# Antibody Fv substitutions against an ArsR-type protein

The target is an HTH arsR-type domain-containing protein from Bacilli.

Target sequence: MKNEICEISCVHEDKVLLGKEKLQTEDISSLKSVFKILADENRLKIIYALSYEDELCVCDIAATIEATVATTSHHLLSLKKNGIVVSRKVGKLVYYSIKNDKFVQLLNSKLYLEDEVLV

Starting Fv, numbered sequentially along each chain: VH: EVQLVQSGAEVKKPGESLKISCKGSGYSSNFYAIGWVRQMPGKGLEWMGMIYSKESELYYSEKFKVQVTISADKSISTAYLQWSSLKASDTAMYYCARTEGGTGNAFFYWGQGTLVTVSS VL: DIVMTQTPLSLSVTPGQPASISCRSSQSLLFYDGINDLHWYLQKPGQSPQLLIYEGSDRASGVPDRFSGSGSGTDFTLKISRVEAEDVGVYYCMQSFESPYTFGQGTKVEIK

All structures here, and all verdicts on whether a change helps, hurts or preserves binding, are computed rather than measured.

## Heavy-chain CDR-H2 and CDR-H1

The first step, heavy-chain E55I in CDR-H2, gives a poorer predicted binder than the start. The glutamate forms a salt bridge with target R88 and rests against target V90, although it also lies near the target's own E55. With isoleucine, the Fv cannot be placed reliably, so there are no new contacts to read. The salt bridge plausibly outweighs the repulsion, and the start remains the working design.

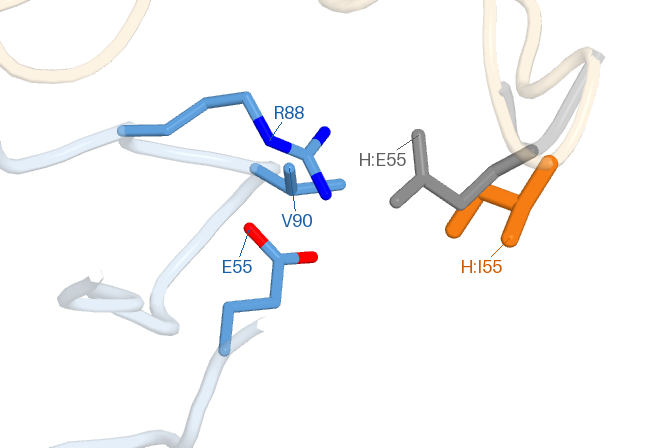
Heavy-chain E55I overlaid on the earlier pose, with the old side chain gray, the new one orange, and target E55, R88 and V90 blue. Throughout, dashed lines are the polar contacts of just the one model drawn; the discussion ignores those that don't recur across predictions.

Next is heavy-chain F31K in CDR-H1, and predicted binding is far stronger. Phenylalanine lies against target E55 and R88. Lysine keeps those contacts and adds a salt bridge to target D54. Heavy-chain K54 now pairs with D54 too, while light-chain E98 loses its bridge to target K92. A positive charge appears to suit this acidic target loop, and K31 enters the working design.

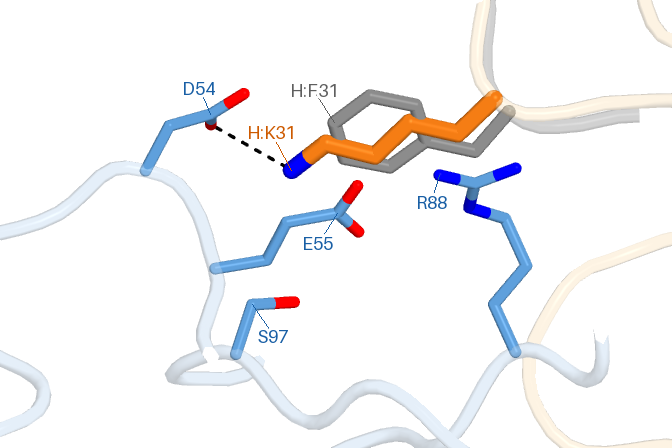
Heavy-chain F31K beside target D54, E55, R88 and S97.

At the same position, heavy-chain K31Q is strongly disfavored by the calculation. Glutamine still touches target R88, but the salt bridge to target D54 becomes a hydrogen bond and the contact with target E55 disappears. Both neutral residues fall well behind lysine, which suggests that charge matters here and polarity alone is insufficient. K31 stays.

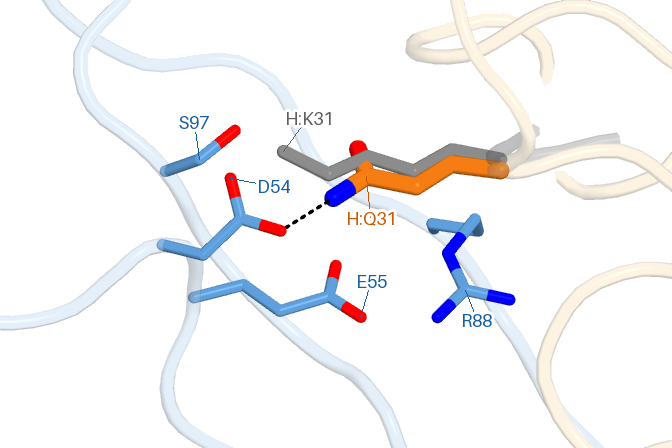
Heavy-chain K31Q with target D54, E55, R88 and S97.

## Light-chain CDR-L1, with a return to CDR-H2

Light-chain D33G is inferior to the working design by the score. Aspartate sits against target V94, whereas glycine only grazes target S73 and L77. Neighboring light-chain Y32 loses its hydrogen bond to the backbone of target K92, although light-chain E98 regains its salt bridge to that lysine. Glycine's flexibility may loosen the loop that positions Y32, and the substitution is dropped.

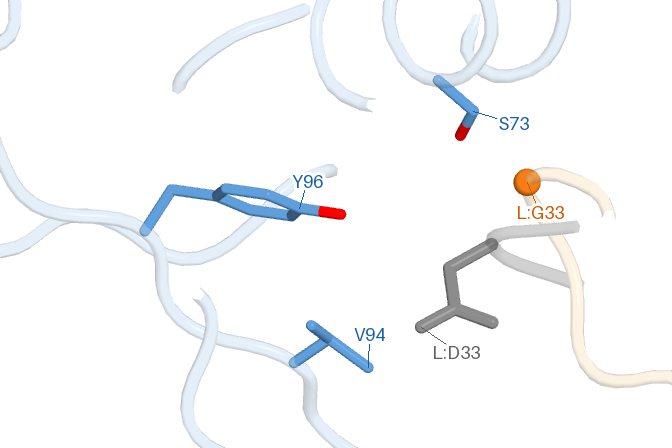
Light-chain D33G near target S73, V94 and Y96.

With light-chain Y32P, predicted binding is weaker. Tyrosine nestles against target V58 and V94 and hydrogen-bonds to the backbone of target K92 and V94. Proline makes no lasting contact, and added packing between light-chain I35 and target K80 does not compensate. The site seems to reward a side chain that covers the valines while reaching the backbone with a polar tip, so Y32 remains.

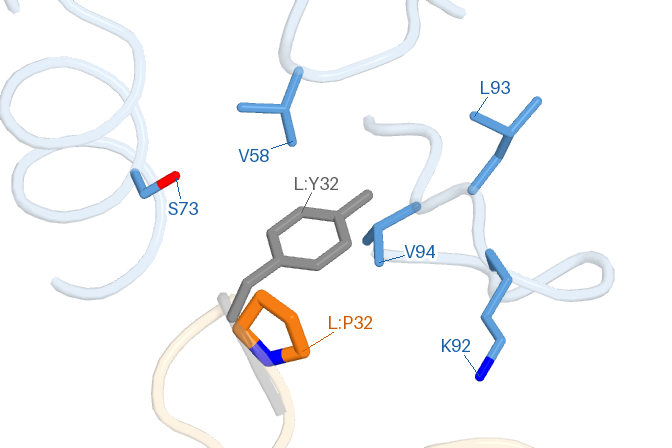
Light-chain Y32P with target V58, S73, K92, L93 and V94.

The pair heavy-chain E55Q + light-chain Y32W is predicted to be very damaging. No trustworthy bound arrangement emerges, so any explanation rests on the old contacts. Glutamine lacks the charge to pair with target R88, and the larger tryptophan lacks the hydroxyl that tyrosine can offer the backbone of target K92 and V94. Either or both could be responsible, and neither is kept.

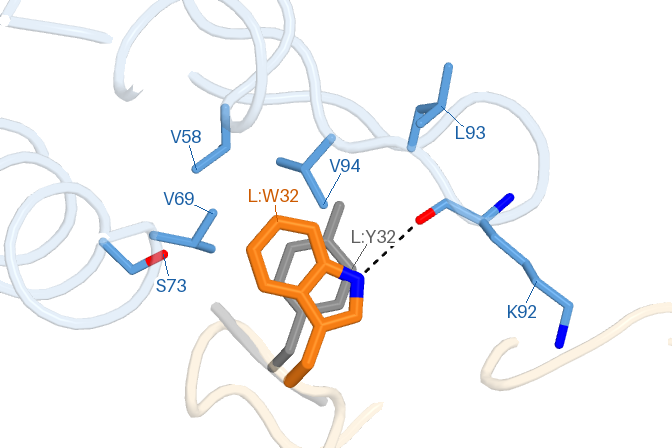
Light-chain Y32W among target V58, V69, S73, K92, L93 and V94.

## CDR-H3 and other loops along the target strand

Heavy-chain K31R + G101K + G102N is superior by the score. R31 retains the salt bridge to target D54 and adds one to target E55, despite approaching the positive target R88. In CDR-H3, K101 only brushes target V86 and S87, as glycine did. N102 preserves the backbone-to-backbone hydrogen bond with target S87, while its side chain hydrogen-bonds to the S87 backbone and target K80 and lies against K80 and V86.

The contacts point toward R31 and N102 as contributors, but this step does not separate their effects from that of K101. All three join the working design.

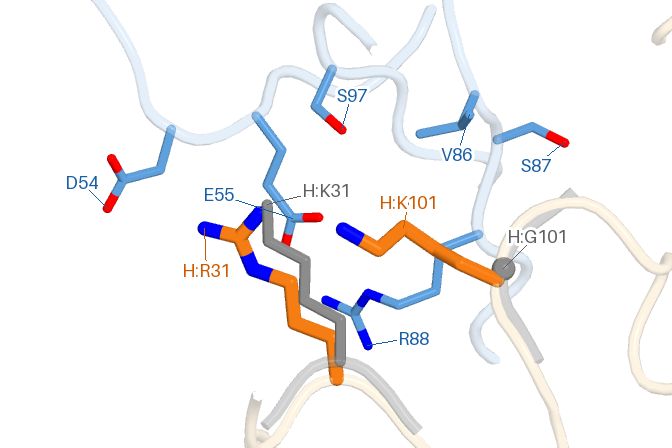
Heavy-chain K31R and G101K with target D54, E55, V86, S87, R88 and S97.

The calculation favors the next combination, heavy-chain K101I + light-chain D37Y. Where lysine hardly engaged, isoleucine packs against target V86 and R88, a reasonable match for the nonpolar parts of those side chains. In CDR-L1, Y37 exchanges a salt bridge with target K89 for packing against it. Heavy-chain R31 gains a hydrogen bond to target S97 but loses its bridge to target D54 and its packing against target E55.

Closer nonpolar packing may explain the gain, though neither substitution can be credited alone. Both are carried forward.

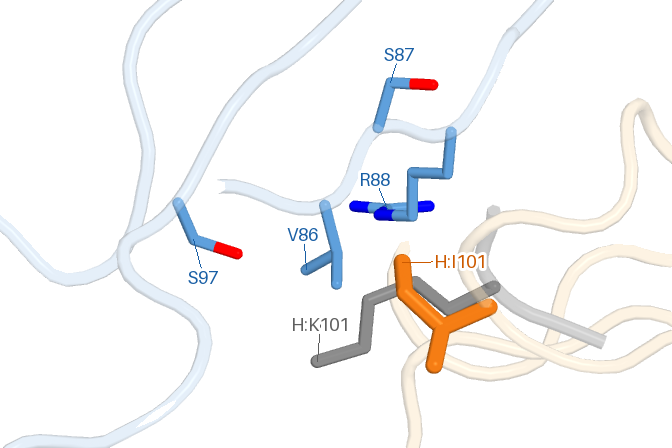
Heavy-chain K101I beside target V86, S87, R88 and S97.

Heavy-chain E55Y + N105L yields a far poorer predicted binder, with no dependable placement on the target. In the working design, heavy-chain E55 pairs with target R88, and N105 in CDR-H3 hydrogen-bonds to the backbone of target K89. Tyrosine cannot supply that charge, nor can leucine's side chain supply that bond. The result fits the earlier replacements of this glutamate, although leucine may share the blame. The pair is discarded.

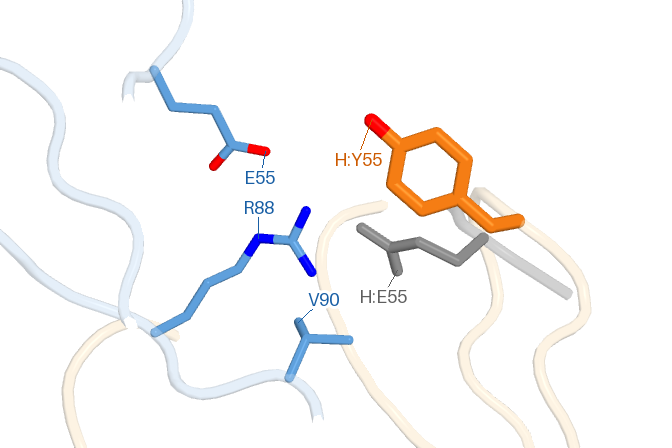
Heavy-chain E55Y overlaid on the earlier pose, with target E55, R88 and V90.

On its own, heavy-chain N105E is predicted to be tolerated, with essentially no change. The modelled hydrogen bond to the backbone of target K89 persists, and the longer side chain adds packing against target R88 and K89. Heavy-chain R31 also recovers its packing against target E55. The contacts do not explain why these additions bring no gain, and the working design keeps N105.

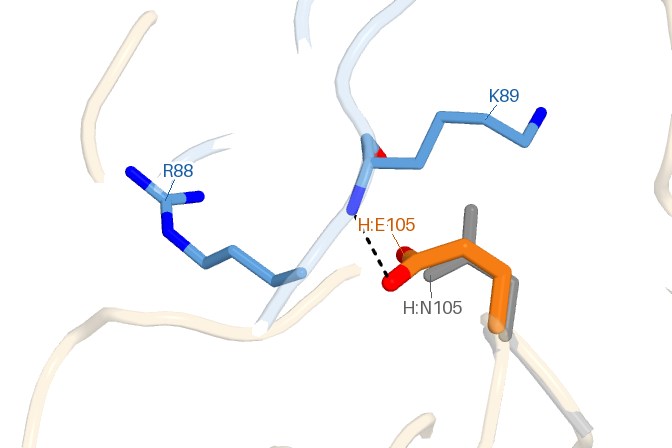
Heavy-chain N105E next to target R88 and K89.

## CDR-L1 and CDR-H3 revisited

Light-chain Y32M + D33Y is disfavored by the calculation. The old pair covers target V58 and V94, with Y32 bonding to the target backbone. The new residues settle elsewhere, M32 against target V69 and Y33 against target A70. Light-chain F31 also loses contact with target K89 and K92, and light-chain I35 with target L77. The loop appears to shift away from its original seat, and the working design is unchanged.

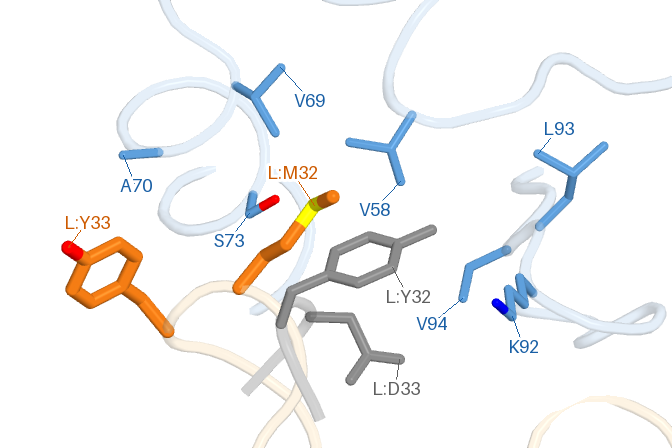
Light-chain Y32M + D33Y with target residues including V58, V69, A70, K92 and V94.

Predicted binding is much weaker with heavy-chain N102Y. Tyrosine still touches target V86 but loses asparagine's hydrogen bonds to target K80 and S87, including the backbone pairing that even glycine made. Heavy-chain I101 also comes away from target R88. The ring is probably too bulky to let CDR-H3 lie close along the strand, so N102 is retained.

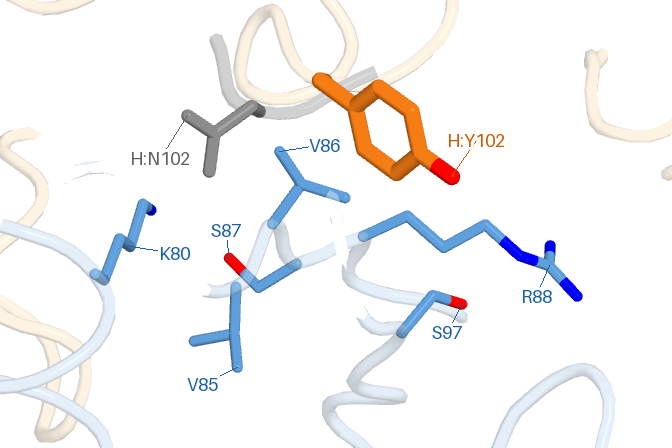
Heavy-chain N102Y with target K80, V85, V86, S87, R88 and S97.

Heavy-chain N102L + light-chain Y32V is far inferior by the score, and its bound geometry is too uncertain to interpret. Leucine is close to asparagine in size but has no amide to offer target K80 or S87. Valine has neither tyrosine's reach nor its hydroxyl for the site around target V94. Losing polar anchors in both loops is a likely cause, with each share unknown, and neither substitution is adopted.

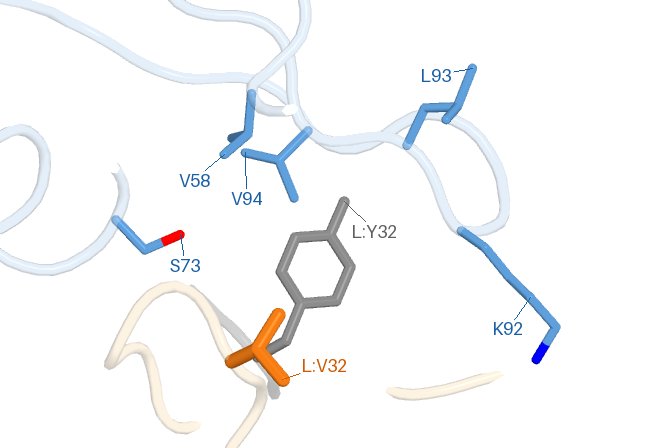
Light-chain Y32V overlaid on the earlier pose, with target V58, S73, K92, L93 and V94.

Combining heavy-chain N105D + light-chain D33Y is predicted to be highly damaging. D105 touches target K89 without asparagine's hydrogen bond to its backbone, and Y33 leaves target V94 to skim target S73 and L77. Light-chain F31 loses contact with target K89 and K92. Heavy-chain Y52 moves its hydrogen bond from the backbone of K89 to that of target G91 and now leans against K89, while heavy-chain N102 gains a backbone hydrogen bond to target K80.

Disruption around K89 may be the cost, but it cannot be assigned to either substitution alone. Both are left out.

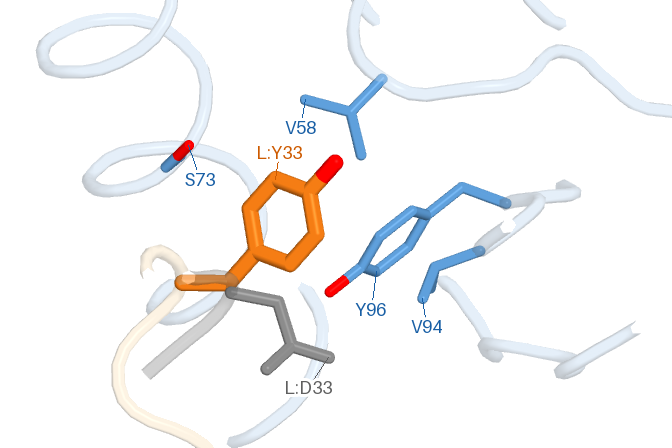
Light-chain D33Y near target V58, S73, V94 and Y96.

## The whole interface

The best design carries heavy-chain F31R + G101I + G102N and light-chain D37Y. It is a far better predicted binder than the start, and its interface is modelled with confidence.

Its sequence: VH: EVQLVQSGAEVKKPGESLKISCKGSGYSSNRYAIGWVRQMPGKGLEWMGMIYSKESELYYSEKFKVQVTISADKSISTAYLQWSSLKASDTAMYYCARTEINTGNAFFYWGQGTLVTVSS VL: DIVMTQTPLSLSVTPGQPASISCRSSQSLLFYDGINYLHWYLQKPGQSPQLLIYEGSDRASGVPDRFSGSGSGTDFTLKISRVEAEDVGVYYCMQSFESPYTFGQGTKVEIK

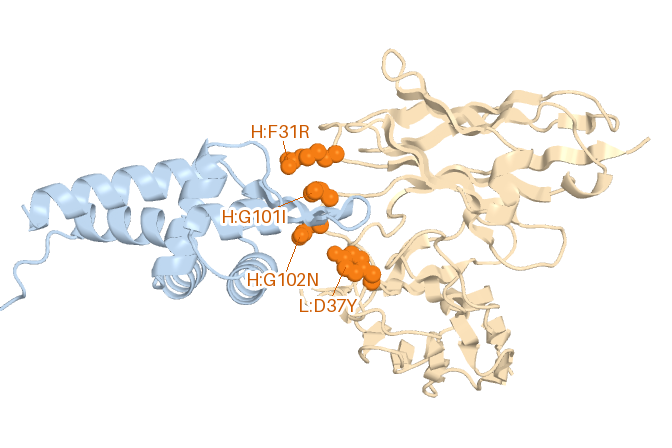
The complete final complex, with the target pale blue, the binder pale orange, and side chains that differ from the start as orange spheres.

The predictions favor a binder that follows the target strand from V86 to V90 and hydrogen-bonds to its backbone. Heavy-chain N102 does this at target S87, and heavy-chain Y52 and N105 do it at target K89, with glutamate tolerated at position 105. Nonpolar packing by heavy-chain I101 and light-chain Y37 is favored as a pair. The backbones of light-chain S96 and F97 also hold K89, though those positions were not varied.

Charge matters locally. The calculation prefers a long, positive side chain at heavy-chain 31, facing target D54 and E55, and glutamate at heavy-chain 55, facing target R88. Around target V58 and V94, it prefers light-chain Y32, with its ring and polar tip, supported by light-chain D33.

The predictions argue against neutral residues at heavy-chain 31 or 55, a bulky ring at heavy-chain 102, proline at light-chain 32 and glycine at light-chain 33. The other replacements at those light-chain positions, leucine at heavy-chain 102, and leucine or aspartate at heavy-chain 105 are disfavored only in combinations, so the case against each is less certain.